Target, a phosphoglucomutase/phosphomannomutase C-terminal domain protein from Leptospira: MEGSAGKEKIRKSLESLRTADLLGKKIHQRKIVGVLDYKTQTAKGNASKTAFSGCPSSDVIQVILEGNAKLTIRPSGTEPKIKIYSSFQSLKAPKSKEEIRNLTEGLLSEIRISEEIFLTLAGLS

Starting binder, a 116-residue nanobody (VHH): EVQLVESGGGLVQAGGSLGLSCSASGLTFPPLRMGWYRQAPGKQREFVARIYDTGYKLYADTVKGRFTISRDNAKNTVYLQMNSLKPEDTAVYYCSSRDQRGRDYWGQGTLVTVSS

In silico complex, binder last:
């Protein structure tokens, strides 16, 4: 997405996410259990307004997923692009070097697919 | 060069079924995902269904329970079985592929018309 048309599409996509009924929807393997909107400073579900303490309003939406995984979407400040940030943790404690590798590969795959699904919900994929 | 060719479009009555296929050629590596989008006249192209290299399937809410995506890796072909078709499903259906580097490829489209 490029130029002023790209910035407008990104703005509309974030507004679309803001008005969507996100709680309870699944992103890949995990249900959305909380939503934080840093622009309106509203928190839904398993989310707390304390996240906004000391923060200026910004065009950021974060969803909290089962297992305390998180996806955050915002516009880039310098480019007509969207940014997604992910925080995912393994649900299992690994017991060997092989299991560490397998769990890491599984998490990377889950993150990749989950980010694409989040973009799809925003109408950007 | 990567080429995606759709087939199976046509005219069908509401409530009917239609199967689409998309044959891929020129792939040097398995893609991250393949899928279907559609564009009705005067509307923007919208996501329909997608299958990832892991086998995970994703559907638009408007087609869940009616459409099924599947893949035959030996033939590099992805299929869309469309059941319980409605006039709102009338569109040009495009096959798409995203490679592991994030590059997108599109087919030319196949027209599906659902009459009431």
């Amino acid at each position: 997405m490029e130029g002023s048309a790209g910035k407008e599409k990104i703005r509309k996509s974030l507004e679309s996410l803001r008005t969507a009924d996100l709680l309870g929807k699944k992103i890949h393997q995990r249900k959305i259990v909380g939503v934080l909107d840093y622009k309106t400073q509203t928190a839904k579900g398993n989310a707390s307004k304390t996240a906004f303490s000391g923060c200026p309003s910004s065009d950021v939406i974060q969803v909290i997923l089962e297992g305390n995984a998180k996806l955050t979407i915002r516009p880039s400040g310098t480019e007509p692009k969207i940014k997604i940030y992910s925080s995912f943790q393994s649900l299992k404690a690994p017991k060997s070097k092989e299991e560490i590798r397998n769990l890491t590969e599984g998490l990377l795959s889950e993150i990749r697919i989950s980010e694409e699904i989040f973009l799809t919900l925003a109408g950007l994929s | 060069e990567v080429q995606l060719v759709e087939s199976g479009g046509g005219l069908v009555q509401a409530g009917g079924s239609l199967g689409l296929s998309c044959s891929a050629s020129g792939l040097t590596f398995p893609p991250l995902r393949m899928g279907w989008y559609r564009q009705a006249p005067g509307k923007q192209r919208e996501f329909v269904a997608r299958i990832y290299d892991t086998g995970y399937k994703l559907y638009a809410d408007t087609v869940k329970g009616r459409f099924t995506i599947s893949r035959d890796n030996a033939k590099n072909t992805v299929y869309l079985q469309m059941n319980s078709l409605k006039p709102e499903d009338t569109a040009v259906y495009y096959c798409s592929s995203r490679d592991q580097r994030g590059r997108d490829y599109w087919g030319q489209g196949t027209l599906v018309t659902v009459s009431s």

The site comprised target helix residues S109, R112, I113, E116, I117, T120 and L121, strand residue K25, and loop residues H28 and S125. Numbering runs sequentially along each chain and follows no antibody scheme. All structures and outcomes described here were predicted by computer, and none was measured experimentally.

In the starting binder, L32 in CDR1 lay against target R112, while R33 in CDR1 and R98 in CDR3 formed salt bridges with target E116. In CDR2, R50 hydrogen-bonded to target T120, Y52 touched target I113 and hydrogen-bonded to E116, Y56 rested on target H28 and I117, and L58 also met I117. Framework residues Y37 and F47 contacted target S125 and T120, respectively, and framework D61 formed a salt bridge with target K25. Every mutation was made in the binder, on the best design so far.

Y56→G was predicted to be deleterious. The tyrosine had covered target H28 and I117, and glycine has no side chain to put in its place. The variant could not be placed reliably on the target, so the loss of that packing is an inferred cause.

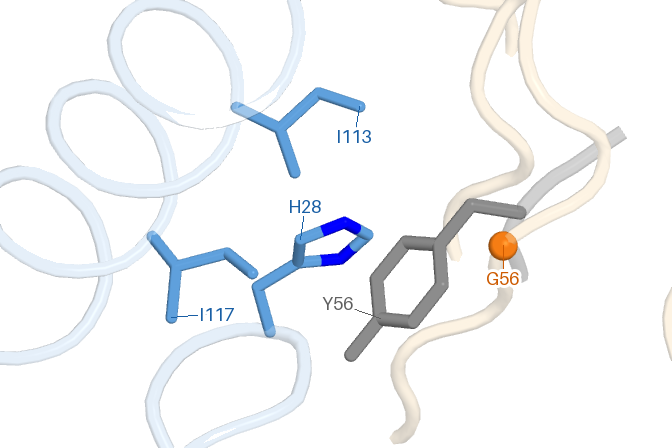
Y56→G beside target H28, I113 and I117, with the old side chain in gray, the new residue in orange and target residues in blue. In every panel, a dashed line is a polar contact in that particular model; the description keeps to bonds found in a majority of the models.

With Y56→I, the modelled interaction became weaker than that of the starting design, and no dependable binding geometry emerged. Isoleucine is hydrophobic, but its short, branched side chain may be unable to span target H28 and I117 as the ring had.

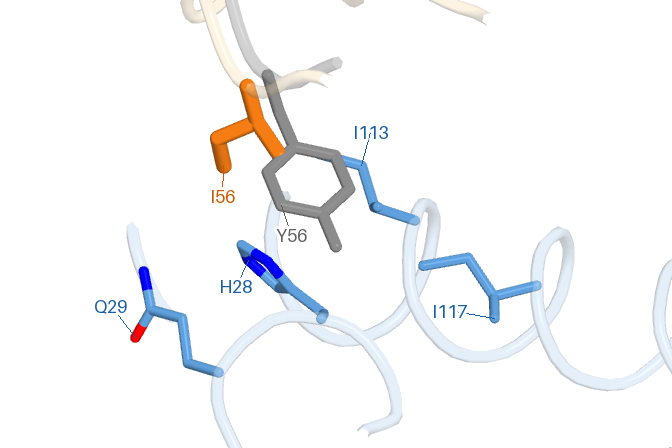
Y56→I with target H28, Q29, I113 and I117.

The variant combining L32→M, R33→N, Y56→T and R98→A was predicted to bind worse. It removed both arginines that had paired with target E116, along with the ring against H28. Its own contacts were uncertain, and the effect could not be assigned to one mutation.

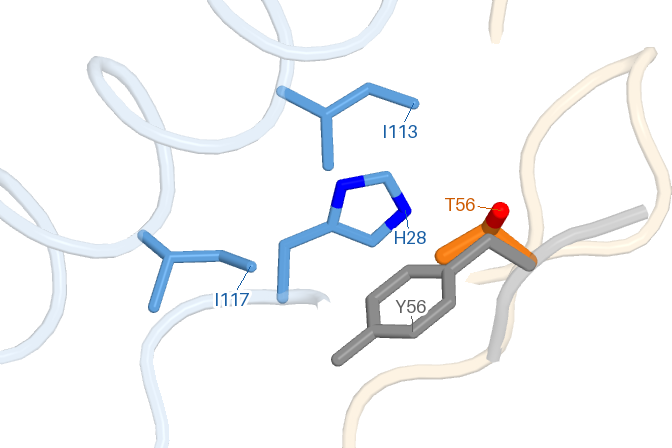
Y56→T, overlaid on the earlier design's pose, near target H28, I113 and I117.

L32→Y, R33→H, T54→I and Y56→T together weakened the modelled interaction. Binder T54 in CDR2 had only grazed target S109 and I113. Larger side chains at 32 and 54 could in principle add packing, but the predicted arrangement was too uncertain to show any, and the variant had given up a salt-bridging arginine and the Y56 ring.

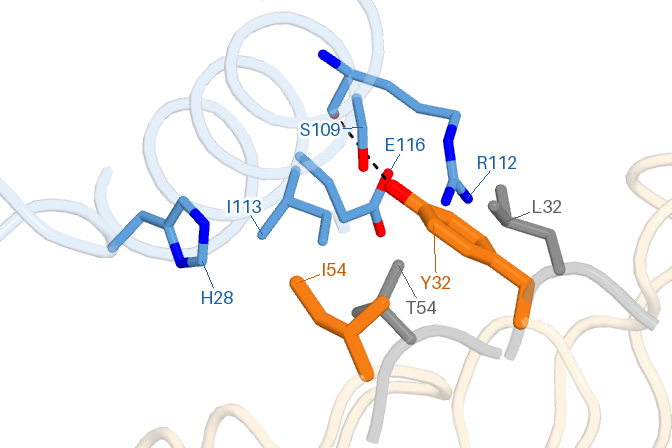
L32→Y and T54→I among target H28, S109, R112, I113 and E116.

On its own, R33→Y was predicted to be deleterious. A neutral ring cannot reproduce the arginine's salt bridge with target E116, and nothing else had been changed that might compensate. This explanation is tentative, because the position of the new side chain was not established.

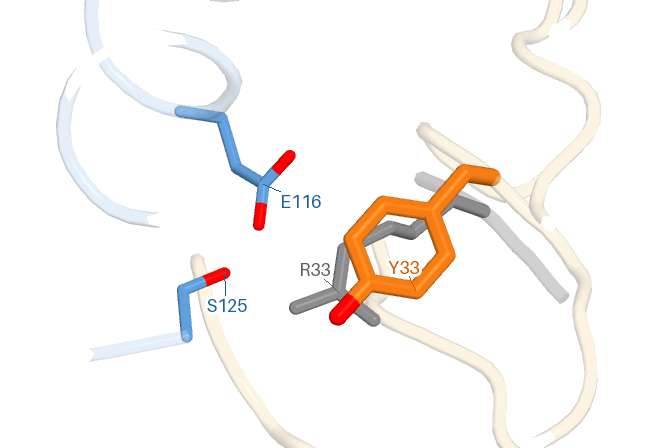
R33→Y with target E116 and S125.

The L58→Q variant was predicted to bind worse, with no well-defined orientation on the target. Leucine had made a nonpolar contact with target I117, for which the polar amide of glutamine was probably a poorer partner.

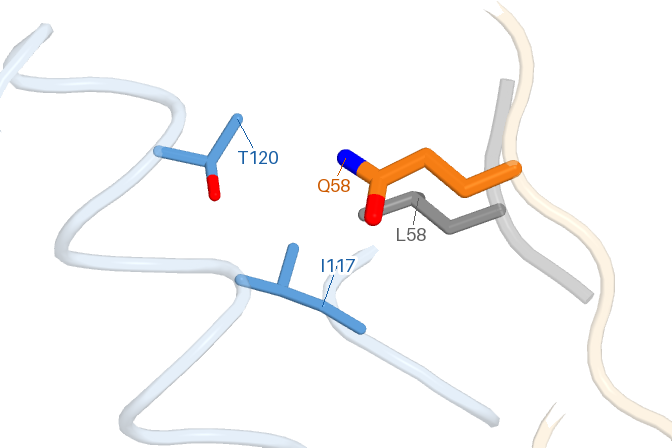
L58→Q beside target I117 and T120.

Y56→V made the modelled interaction weaker and left the docking unresolved. Glycine, isoleucine and valine had now each fallen short as single replacements, which suggested that the surface around target H28 and I117 favored the reach or flat ring of tyrosine.

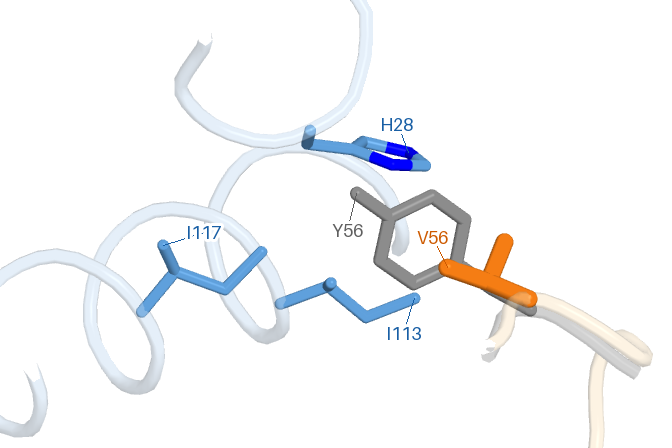
Y56→V near target H28, I113 and I117.

The combination of L32→Q, R33→S, Y56→N and L58→G was predicted to be deleterious. Side chains that had engaged target R112, E116, H28 and I117 were all exchanged for neutral polar ones or removed. No reliable complex was obtained, plausibly because so much packing and charge pairing went at once.

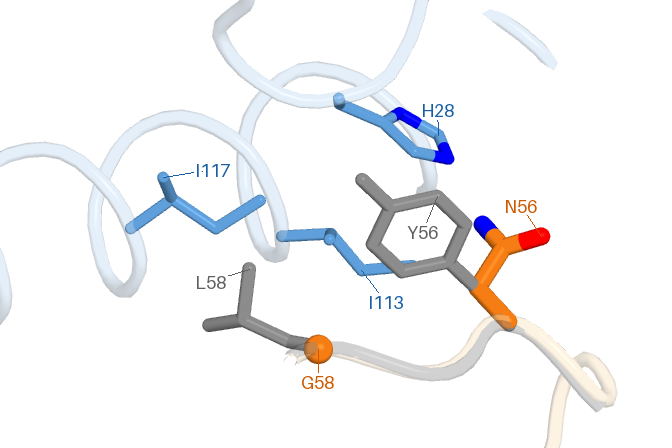
Y56→N and L58→G, overlaid on the earlier design's pose, with target H28, I113 and I117.

With Y52→W, the modelled interaction became much stronger. Tyrosine had touched target I113 and hydrogen-bonded to E116. Tryptophan kept both interactions and also packed against E116 and I117. Its larger indole ring carries an NH donor, which probably suited a patch where hydrophobic residues adjoin a carboxylate. Nearby in CDR2, binder D53 gained a salt bridge with target R112, and binder T54 settled against I113. This variant became the best design so far, and W52 was carried forward.

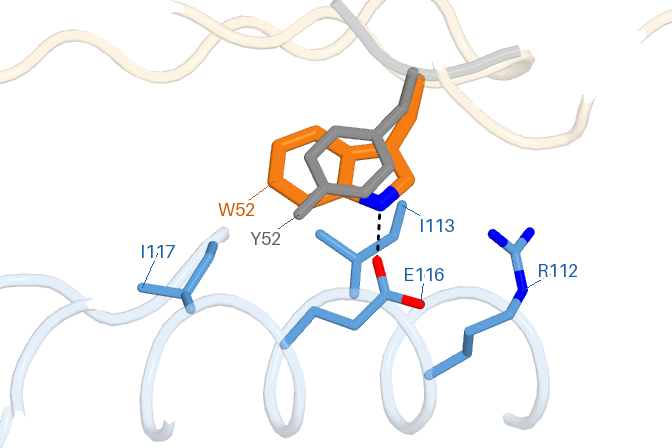
Y52→W with target R112, I113, E116 and I117.

Adding R33→L, R50→S, D53→G and L58→Q gave a variant predicted to bind much worse than the W52 design. The original residues had supplied salt bridges to target E116 and R112, a hydrogen bond to T120, and packing against I117 and T120. Any of these could have mattered, and the new complex was too poorly defined to distinguish among them.

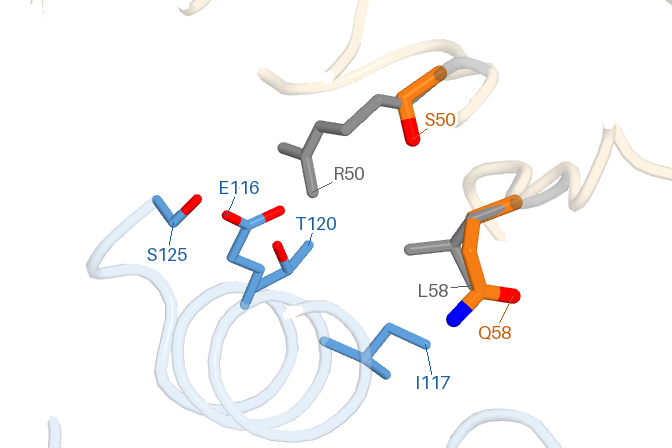
R50→S and L58→Q, overlaid on the earlier design's pose, near target E116, I117, T120 and S125.

The pair L32→V and R33→F was predicted to be strongly deleterious. Valine shortened the side chain that had met target R112, and phenylalanine removed a charge paired with E116. No trustworthy contacts could be read, although the result agreed with R33→Y in suggesting that an aromatic ring suited position 33 poorly.

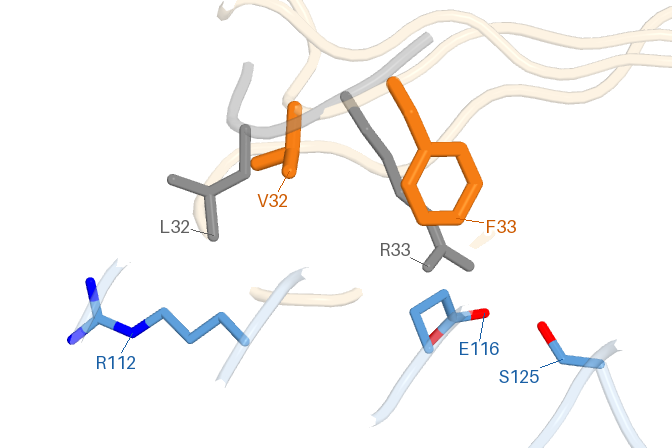
R33→F and L32→V with target R112, E116 and S125.

L32→Y with R50→F weakened the modelled interaction. Y32 kept the contact with target R112 and extended to E116, while F50 lay against target T120 in place of the arginine's hydrogen bond. Binder Y56 gained a hydrogen bond to the backbone of target K26, and the backbone of binder Q100 in CDR3 gained one to R112, but the salt bridge from D53 to R112 disappeared. The lost polar interactions may have outweighed the additions. Neither mutation was carried forward.

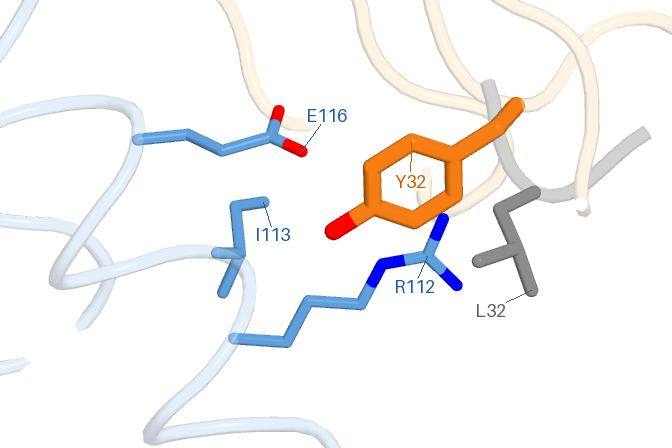
L32→Y beside target R112, I113 and E116.

L32→G with L58→Y was predicted to be beneficial. Glycine retained only marginal contact with target R112, Y58 covered target I117 and T120 as leucine had, and binder Y56 lost its contact with I117. These changes did not clearly explain the gain. The broader ring at 58 may have fitted the helix better, but neither mutation was tested alone. Both joined W52 in the best design so far.

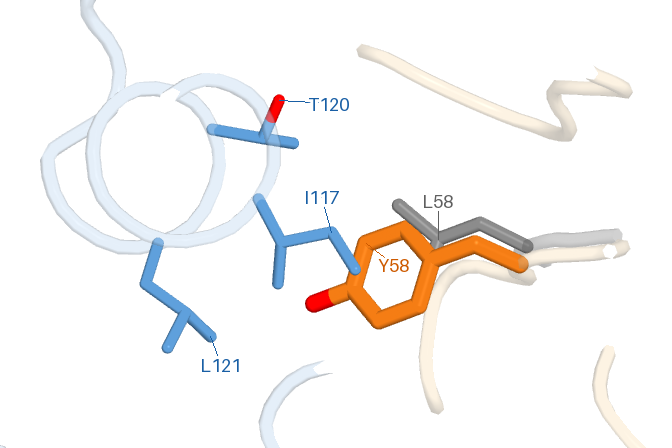
L58→Y with target I117, T120 and L121.

The variant carrying D53→Y and Y58→T was predicted to bind much worse than that design, and its placement was uncertain. Tyrosine lacks the negative charge that had paired with target R112, while threonine offers far less surface to I117 and T120. Either loss could have contributed.

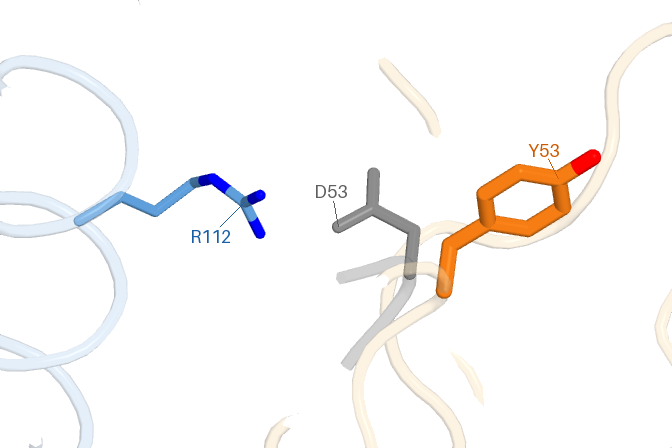
D53→Y, overlaid on the earlier design's pose, beside target R112.

After D53→P and Y58→I, the modelled interaction was much weaker. The same carboxylate and ring were removed, and proline may also have distorted CDR2. Keeping position 58 hydrophobic was not enough to give a well-defined complex in this combination.

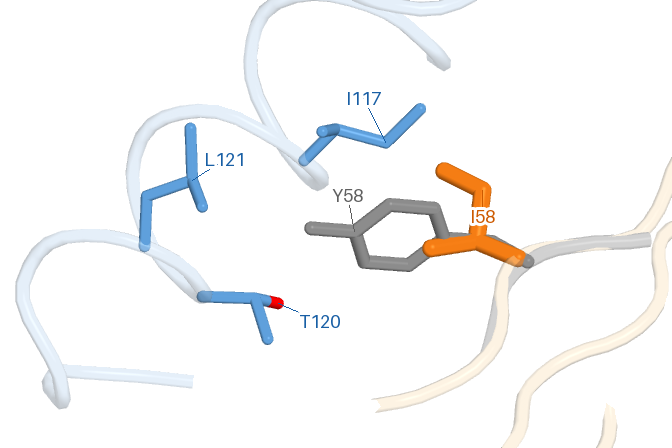
Y58→I, overlaid on the earlier design's pose, near target I117, T120 and L121.

Together, G32→P, W52→H, D53→H and Y58→P were predicted to be strongly deleterious. They shrank the ring over target I113 and I117, removed the acidic partner of R112 and the ring against T120, and put backbone-restricting prolines in CDR1 and CDR2. No credible binding mode was found, and these possible causes could not be separated.

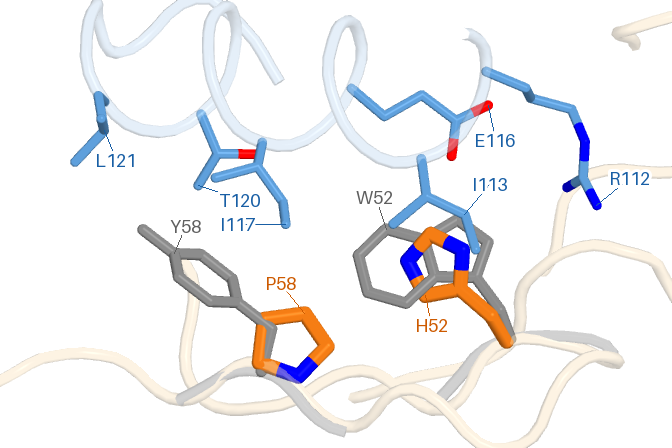
W52→H and Y58→P, overlaid on the earlier design's pose, with target R112, I113, E116, I117, T120 and L121.

G32→N, R33→K, R50→K and Y56→S produced a variant predicted to bind much worse, with unresolved contacts. The lysines preserved charge but lacked the flat guanidinium groups of the arginines that had engaged target E116 and T120. Serine replaced a tyrosine that by now touched target H28 and I113 and hydrogen-bonded to the H28 backbone. Given the earlier results at 56, the decline could not be attributed specifically to the lysines.

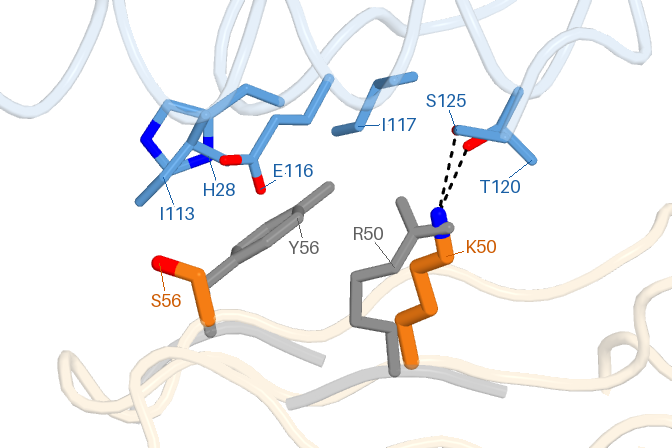
R50→K and Y56→S among target H28, I113, E116, I117, T120 and S125.

With F29→L, G32→F, R33→N and W52→Y, the modelled interaction became stronger, and all four mutations were kept. Position 29 in CDR1 made no persistent target contact before or after. F32 lay against target R112 and I113, where glycine had offered almost nothing. N33 hydrogen-bonded to target E116 in place of the former salt bridge, while binder R50 now packed against E116 and formed a salt bridge with it. Y52 preserved the contact with I113 and the hydrogen bond to E116, and packed against E116 instead of I117. Target R112 lost its salt bridge with binder D53 but gained a hydrogen bond from binder Q100.

The new role of R50 may explain why R33 could be replaced here, and F32 may have offset the smaller ring at 52. No single mutation could be credited, and the result did not show that tyrosine was preferable to tryptophan.

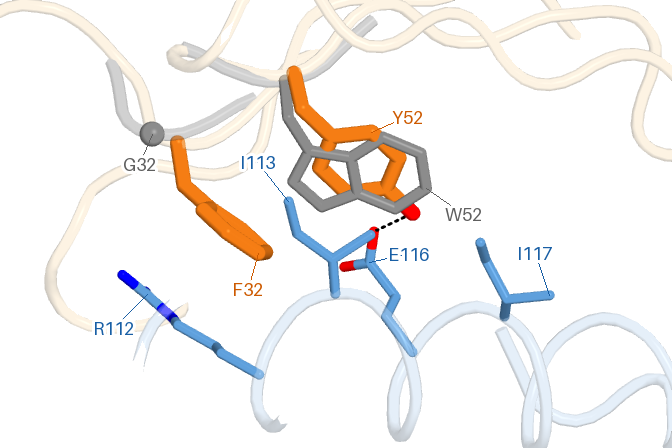
W52→Y and G32→F with target R112, I113, E116 and I117.

This variant was the best design overall. It had a confidently modelled interface and was predicted to bind much better than the starting design, from which it differed by F29→L, L32→F, R33→N and L58→Y.

Final sequence: EVQLVESGGGLVQAGGSLGLSCSASGLTLPPFNMGWYRQAPGKQREFVARIYDTGYKYYADTVKGRFTISRDNAKNTVYLQMNSLKPEDTAVYYCSSRDQRGRDYWGQGTLVTVSS

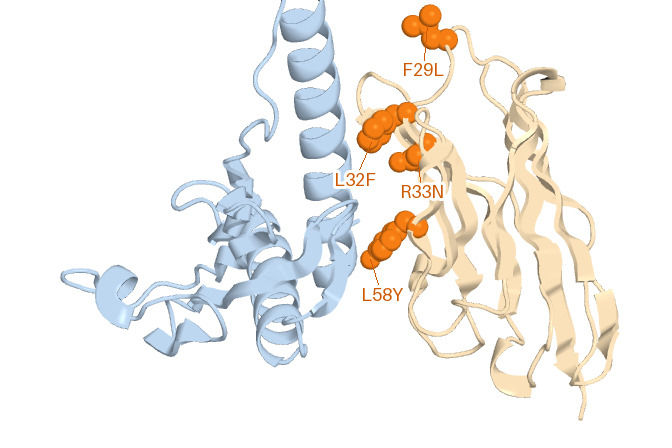
The whole final complex, with the target in pale blue, the binder in pale orange and the side chains that differ from the start as orange spheres.

Taken together, the predictions favored a binder that surrounded target E116 with positive charges and hydrogen-bond donors and covered the adjacent helix surface with aromatic rings. In the final design, binder R50 and R98 supplied the charges, and N33 and Y52 added hydrogen bonds. Position 52 suited a ring bearing a donor, with tryptophan well ahead in the only isolated comparison. Tyrosine was favored at 56, against target H28. Tyrosine at 58, over I117 and T120, and phenylalanine at 32, over R112 and I113, were supported only as parts of combinations. Each improved design also gave target R112 a polar partner, either binder D53 or Q100, and the framework contacts of Y37, F47 and D61 were present at both start and finish.

The predictions argued against small or aliphatic residues at 56, glutamine at 58 and aromatic residues at 33. With less certainty, since the mutations came in groups, they also disfavored prolines in the contacting loops, replacement of R50 or D53, and removal of a charged partner of target E116 unless another residue took over its role.